Q: The target is a PPPDE domain-containing protein from Aspergillaceae, possibly just one domain of it: MSIKVSILVFKGDPLDYTKYRHTALFFEFPNGSTCTMHVEGAAGFFEFKTIDNYNPERSRSLTNKLIVAVLQDHISEEAIRGVVSRTPVKNTRQDMDWNCQNWVGDALARMVNSGHLNAAQKASAIDRMTDACLDAVDE

The starting binder is a nanobody, numbered sequentially rather than by an antibody scheme: EVQLVESGGGLVQAGESLRLSCAASGSSLSKYPMGWYRQPPGKQREGVAAIWSIGNNEYAESVKGRFAISKANAKNTVYLQMNSLRPEDTAVYYCKVMSNLEDYWGQGTQVTVSS

Predicted structure:
Amino acid sequence: MSIKVSILVFKGDPLDYTKYRHTALFFEFPNGSTCTMHVEGAAGFFEFKTIDNYNPERSRSLTNKLIVAVLQDHISEEAIRGVVSRTPVKNTRQDMDWNCQNWVGDALARMVNSGHLNAAQKASAIDRMTDACLDAVDE
Amino acid sequence: EVQLVESGGGLVQAGESLRLSCAASGSSLSKYPMGWYRQPPGKQREGVAAIWSIGNNEYAESVKGRFAISKANAKNTVYLQMNSLRPEDTAVYYCKVMSNLEDYWGQGTQVTVSS
Repeated sequence: MSIKVSILVFKGDPLDYTKYRHTALFFEFPNGSTCTMHVEGAAGFFEFKTIDNYNPERSRSLTNKLIVAVLQDHISEEAIRGVVSRTPVKNTRQDMDWNCQNWVGDALARMVNSGHLNAAQKASAIDRMTDACLDAVDE
Repeated sequence: EVQLVESGGGLVQAGESLRLSCAASGSSLSKYPMGWYRQPPGKQREGVAAIWSIGNNEYAESVKGRFAISKANAKNTVYLQMNSLRPEDTAVYYCKVMSNLEDYWGQGTQVTVSS
């Protein structure tokens, strides 16, 4: 039973700037359930959140669903939640440029270090996420 | 759950100023980026201003230099100061919590600018 990992990219609303396009990790489990994991908030005030069974196809701002990988069969939902949920949330005064896109990159790096992904899968996903965010129209 | 209430709209003459308020209840606005939209008569809703953190504000080109967004965290309120108003600024104005997976909108406040 294999977990599928994707990056969700959302255009900004009311203003659509590259830096402020929102991103989230989207996990599809073999039993048909899903989990969306992201940081939400503003600079210095981000919080990690999960949403079970979020339907991204109902979003008016979703612009991309970027497949990262289909994970190896032995990797469990519990292992994924444990690795991703512990990804640091950076809210210091020095972190004012850090955002949800950086959190996704950091979470993917942790998944590589845990053996869930390889470095090439992470690099490809980040490149595609970056390109999707560069499509912002108000910058 | 956040509830938003806009106020401060009205009828004004071109060149005058208005200040819109967006008061929140149910959660603190200090955690969230906030924005203002407007919907002109017969047109699609458009973005006007966003505040990502105190001191980090963005504006639609059509209002840049005339409008100012601010946030008073102690009052749990976001403001839109609108100066040098023009007839084309006529619209229903909405504030929004920029929660990227869920939309929290206010009810809107009408601004009408006559020539």

How does it sit on the target?

A: It has no reliable placement. All structures and effects on binding here are a prediction model's presumably reasonable guesses, not measurements.

Q: The first step makes K31G/N100D/L101P in the binder. What happens?

A: It is expected to reduce affinity. CDR1 loses a positive charge, while CDR3 gains an acid and a backbone-restricting proline. Neither design docks reliably, so contacts cannot explain the result.

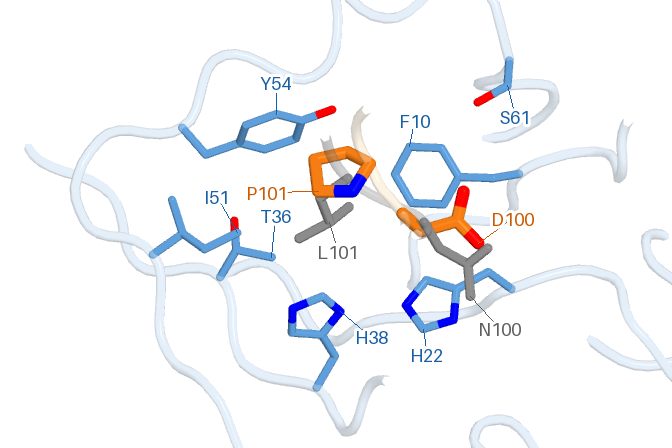
Binder mutations L101P/N100D with target F10, H38 and I51, showing old side chains in gray, new ones in orange and target residues in blue. In every panel, a dashed line is a polar contact in that particular model; a bond that most other predictions lack is treated as absent in the text.

Q: What about Y32D/W52F?

A: This comes out behind the start in the prediction. An acid replaces a CDR1 ring and a CDR2 aromatic shrinks, with the placement still unresolved.

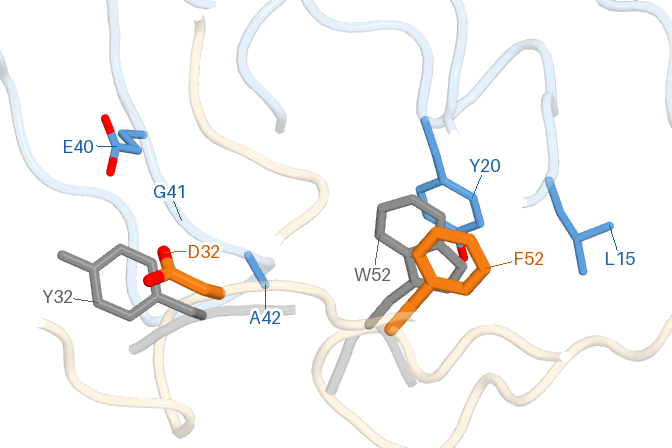
Binder W52F/Y32D with target Y20, E40 and G41.

Q: And Y32D/S99N?

A: Predicted affinity falls. The same acid now accompanies a larger polar residue in CDR3. Y32D is a suspect in both losses, but neither isolates it.

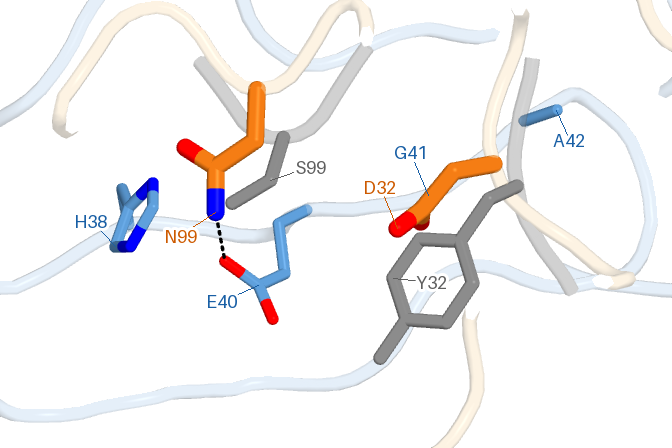
Binder Y32D/S99N with target H38, E40 and G41.

Q: How does S30A/Y32K fare?

A: It trails the start in the prediction. CDR1 loses a small hydroxyl group and trades its ring for a positive charge. Designs with either charge at binder position 32 fall behind, so the ring itself may matter.

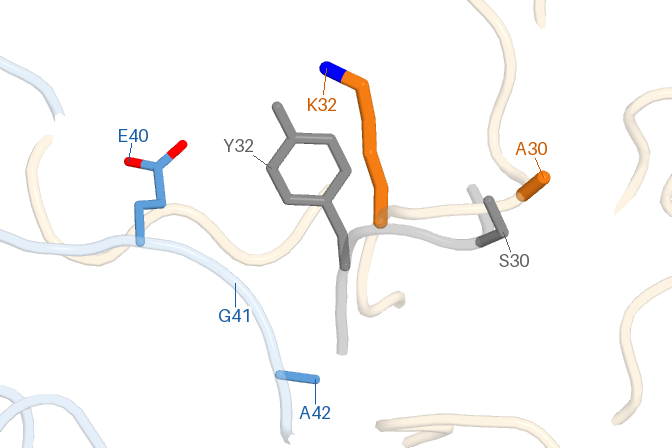
Binder Y32K/S30A with target E40, G41 and A42.

Q: What does S30N/L101E do?

A: The pair is expected to reduce affinity. It adds an amide to CDR1 and makes a hydrophobic CDR3 position acidic. Charges are costly to bury, though without a settled placement that explanation is speculative.

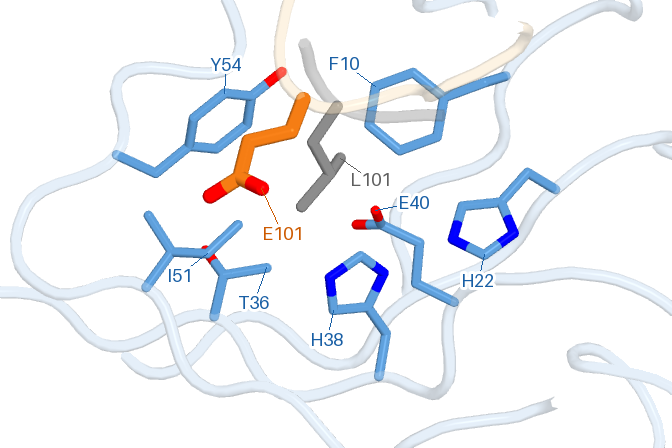
Binder L101E with target F10, H38, I51 and Y54.

Q: And P33F/M98Y?

A: The prediction puts it behind. CDR1 and CDR3 each gain a bulky ring, but no dependable contacts emerge to explain the loss.

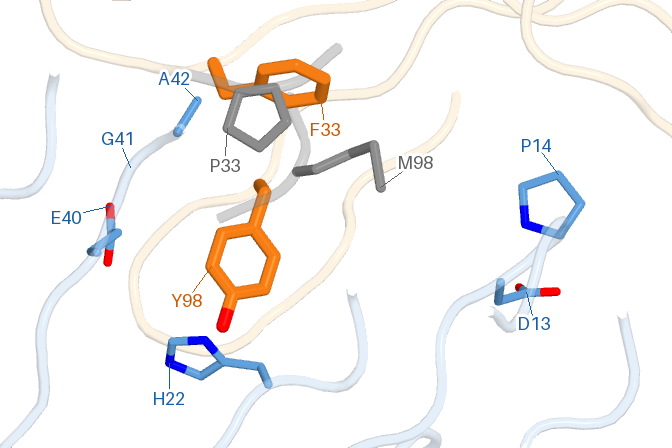
Binder M98Y/P33F with target D13, P14 and G41.

Q: What comes of S30W/W52V?

A: Lower affinity is expected, so the start remains the current lead. CDR1 gains a large ring and CDR2 loses one, and the docking stays uncertain.

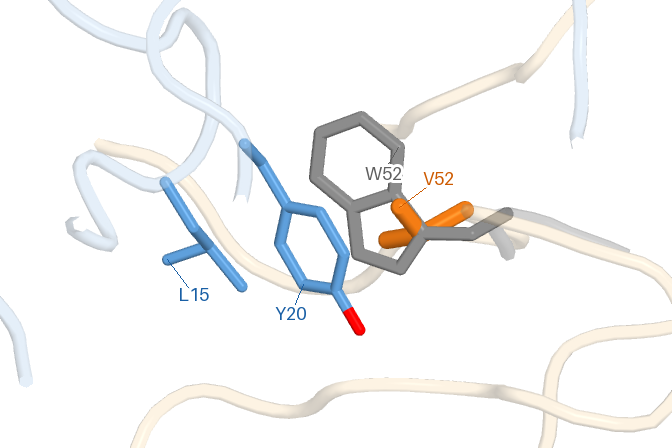
Binder W52V with target L15 and Y20.

Q: What about W52Y/N56D?

A: This is expected to enhance affinity and becomes the current lead. The nanobody now has a credible placement, with both mutated CDR2 residues meeting target Y20 in a helix. Binder Y52 rests against it, and binder D56 hydrogen-bonds to it. A ring and a hydrogen-bond acceptor plausibly suit a tyrosine, though neither mutation can take the credit alone.

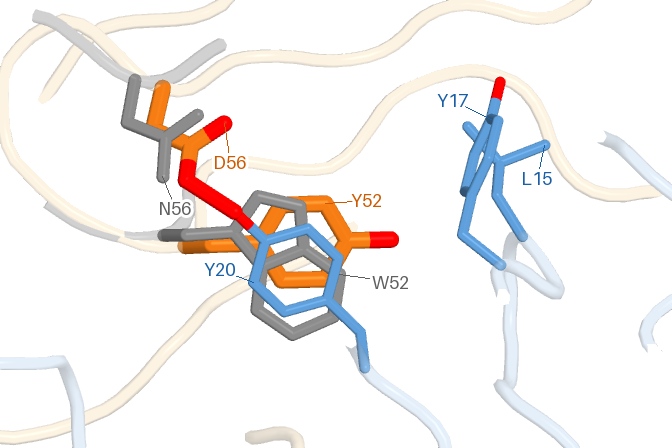
Binder W52Y/N56D with target L15, Y17 and Y20.

Q: From there, what does D56Y/N100D do?

A: It comes out behind in the prediction. In the current lead, binder D56 bonds to target Y20 and binder N100 only grazes target E40. With both mutated, the placement becomes uncertain, perhaps because a bulky tyrosine cannot reproduce the aspartate's hydrogen bond.

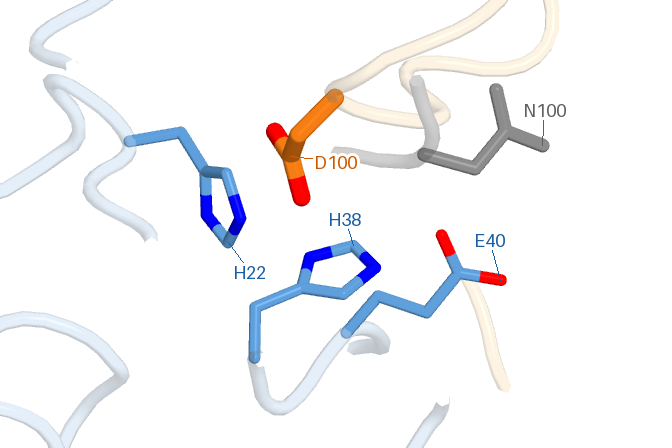
Binder N100D with target H22, H38 and E40.

Q: How about M34L/E58A/S99L?

A: The trio comes out ahead in the prediction and is carried forward. In CDR2, A58 gives up the glutamate's hydrogen bond to target Y17 but still lies against that residue. In CDR3, L99 brushes only target E40, whereas serine also skims target H22, H38 and G41. CDR1 position 34 has no consistent contact before or after.

Elsewhere, binder D56 gains packing against target Y20, and binder N100 gains a backbone hydrogen bond to target E40. Binder R45 is no longer near the like-charged target R60, while binder M98 loses contact with target P14. The benefit may therefore come from a shift in how the nanobody sits.

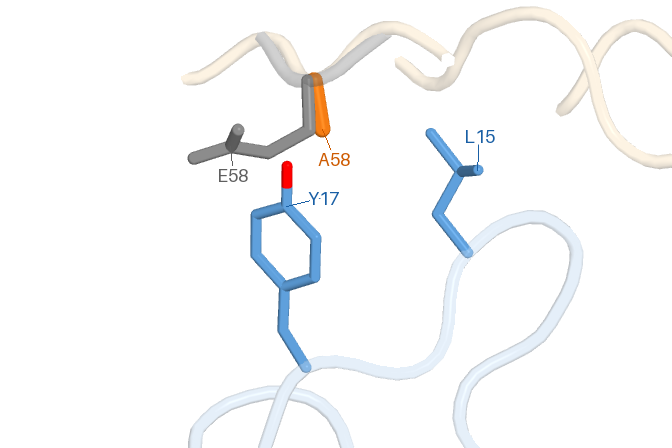
Binder E58A with target L15 and Y17.

Q: What happens with M98R/N100D?

A: These CDR3 mutations are expected to enhance affinity, and both join the current lead. Where methionine has no lasting contact, binder R98 lies against target D13, forms a salt bridge with it and hydrogen-bonds to target S61. Binder D100 keeps the backbone bond to target E40 and exchanges packing against target I51 for a salt bridge with target K49, although it brings a like charge near E40. Packing against target D13 also passes from binder Y37 to binder Y52.

The new charge pairs plausibly outweigh the repulsion. N100D also appears in two earlier losing steps, so its own worth is unclear.

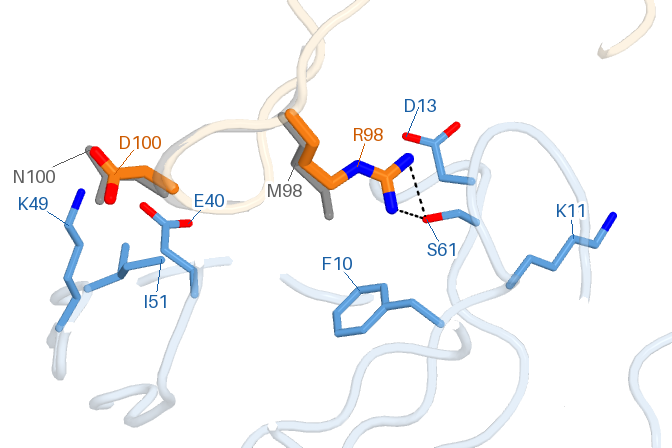
Binder N100D/M98R with target D13, E40, K49 and S61.

Q: And P33T/R98F?

A: It falls far behind in the prediction. Binder F98 lies against target F10 and H22, giving up the arginine's links to target D13 and S61. Binder T33 only grazes target G41, whereas proline fits against target G41 and A42. Binder K31, Y32 and Y37 pick up contacts with target E47, K49 and D13 respectively, while binder Y52 loses target D13. The additions apparently cannot make up for the losses.

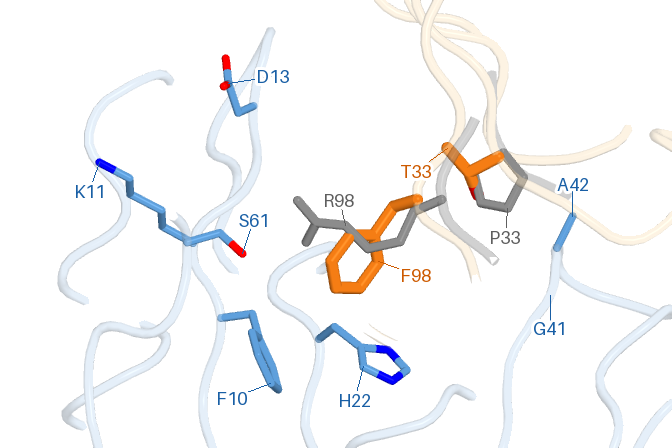
Binder R98F/P33T with target F10, D13, H22 and G41.

Q: What does L34K/G35Y do?

A: A large drop in affinity is expected. Both CDR1 positions make only glancing contact with target P14 beforehand, and the mutant has no reliable placement. A charge and a bulky ring here may disturb the nanobody's core or crowd the interface.

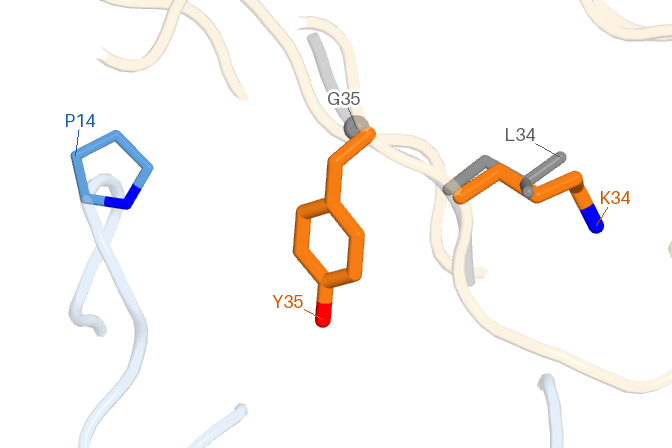
Binder G35Y/L34K with target P14.

Q: How does I54G/R98F compare?

A: The prediction places it far behind, with its docking unresolved. Binder I54 in CDR2 has no stable target contact, so suspicion falls on losing the arginine's salt bridge to target D13. Still, glycine could loosen CDR2, and neither step containing R98F isolates it.

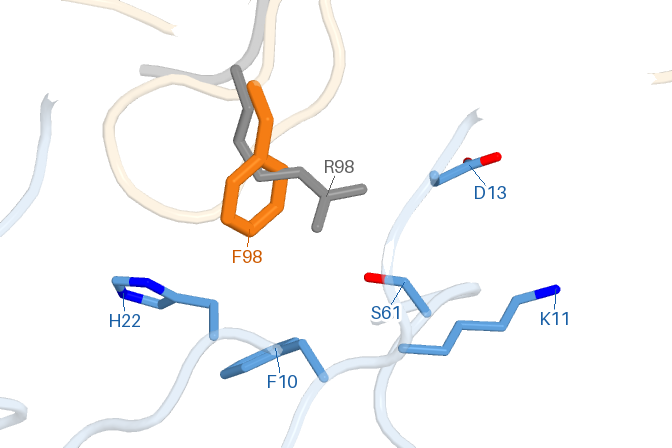
Binder R98F with target F10, D13 and S61.

Q: What about Y52S/Y59I?

A: This CDR2 pair is expected to reduce affinity sharply. Binder Y52 rests against target D13 and Y20 and hydrogen-bonds to the backbone of target L15, while binder Y59 just brushes target L15 and Y17. The mutant no longer docks convincingly, possibly because serine is too short to reach those partners.

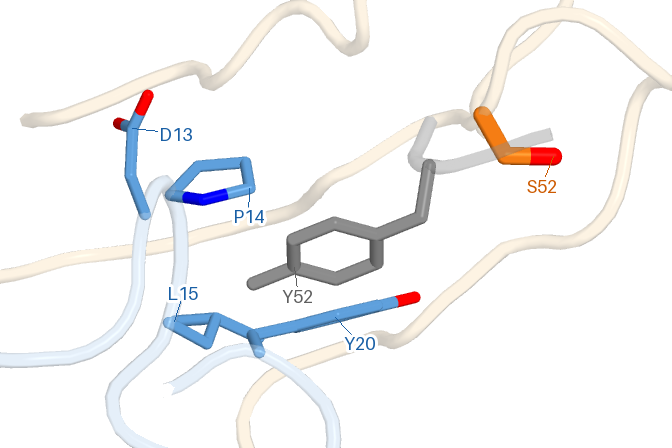
Binder Y52S with target D13, L15 and Y20.

Q: And Y32A/D103Q?

A: It comes out far behind in the prediction. Glutamine removes a CDR3 negative charge near target D13, which might help, but alanine removes the CDR1 ring lying against target E40 and G41. The placement becomes uncertain, and the missing ring is a plausible cause.

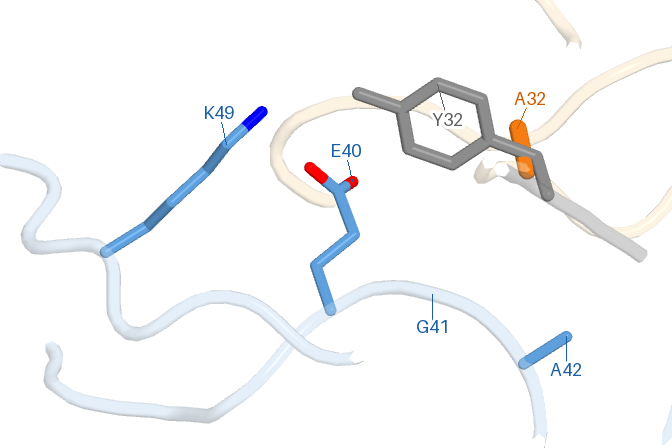
Binder Y32A with target E40, G41 and K49.

Q: Which design is best overall?

A: The one carrying M34L/W52Y/N56D/E58A/M98R/S99L/N100D comes out far ahead of the start in the prediction, with moderate confidence in its interface. Its sequence is: EVQLVESGGGLVQAGESLRLSCAASGSSLSKYPLGWYRQPPGKQREGVAAIYSIGDNAYAESVKGRFAISKANAKNTVYLQMNSLRPEDTAVYYCKVRLDLEDYWGQGTQVTVSS

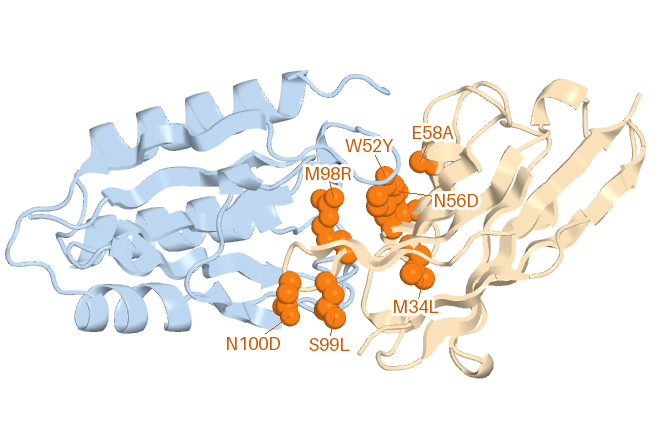
The whole final complex, with the target pale blue, the binder pale orange and side chains that differ from the start as orange spheres.

Q: What does this target want from a binder?

A: The predictions favor matched charges: binder K96 and R98 with target D13, binder D56 with target K19, binder D100 with target K49, and binder K31 with target E47.

They also favor close packing. Binder Y52 and D56 offer a ring and an acceptor to target Y20, while binder Y32 and P33 lay their rings along target E40 to A42. Hydrophobic binder L101 meets target F10, H38, I51 and Y54. Binder Y37 and A50 cover target P14, and a small alanine at binder position 58 suffices beside target Y17.

They disfavor designs that charge or shrink binder position 32, replace binder P33 or L101, remove the ring at 52, put an aromatic at 56 or 98, or add charge and bulk at 34 and 35. Because every step combines mutations, these preferences remain inferences.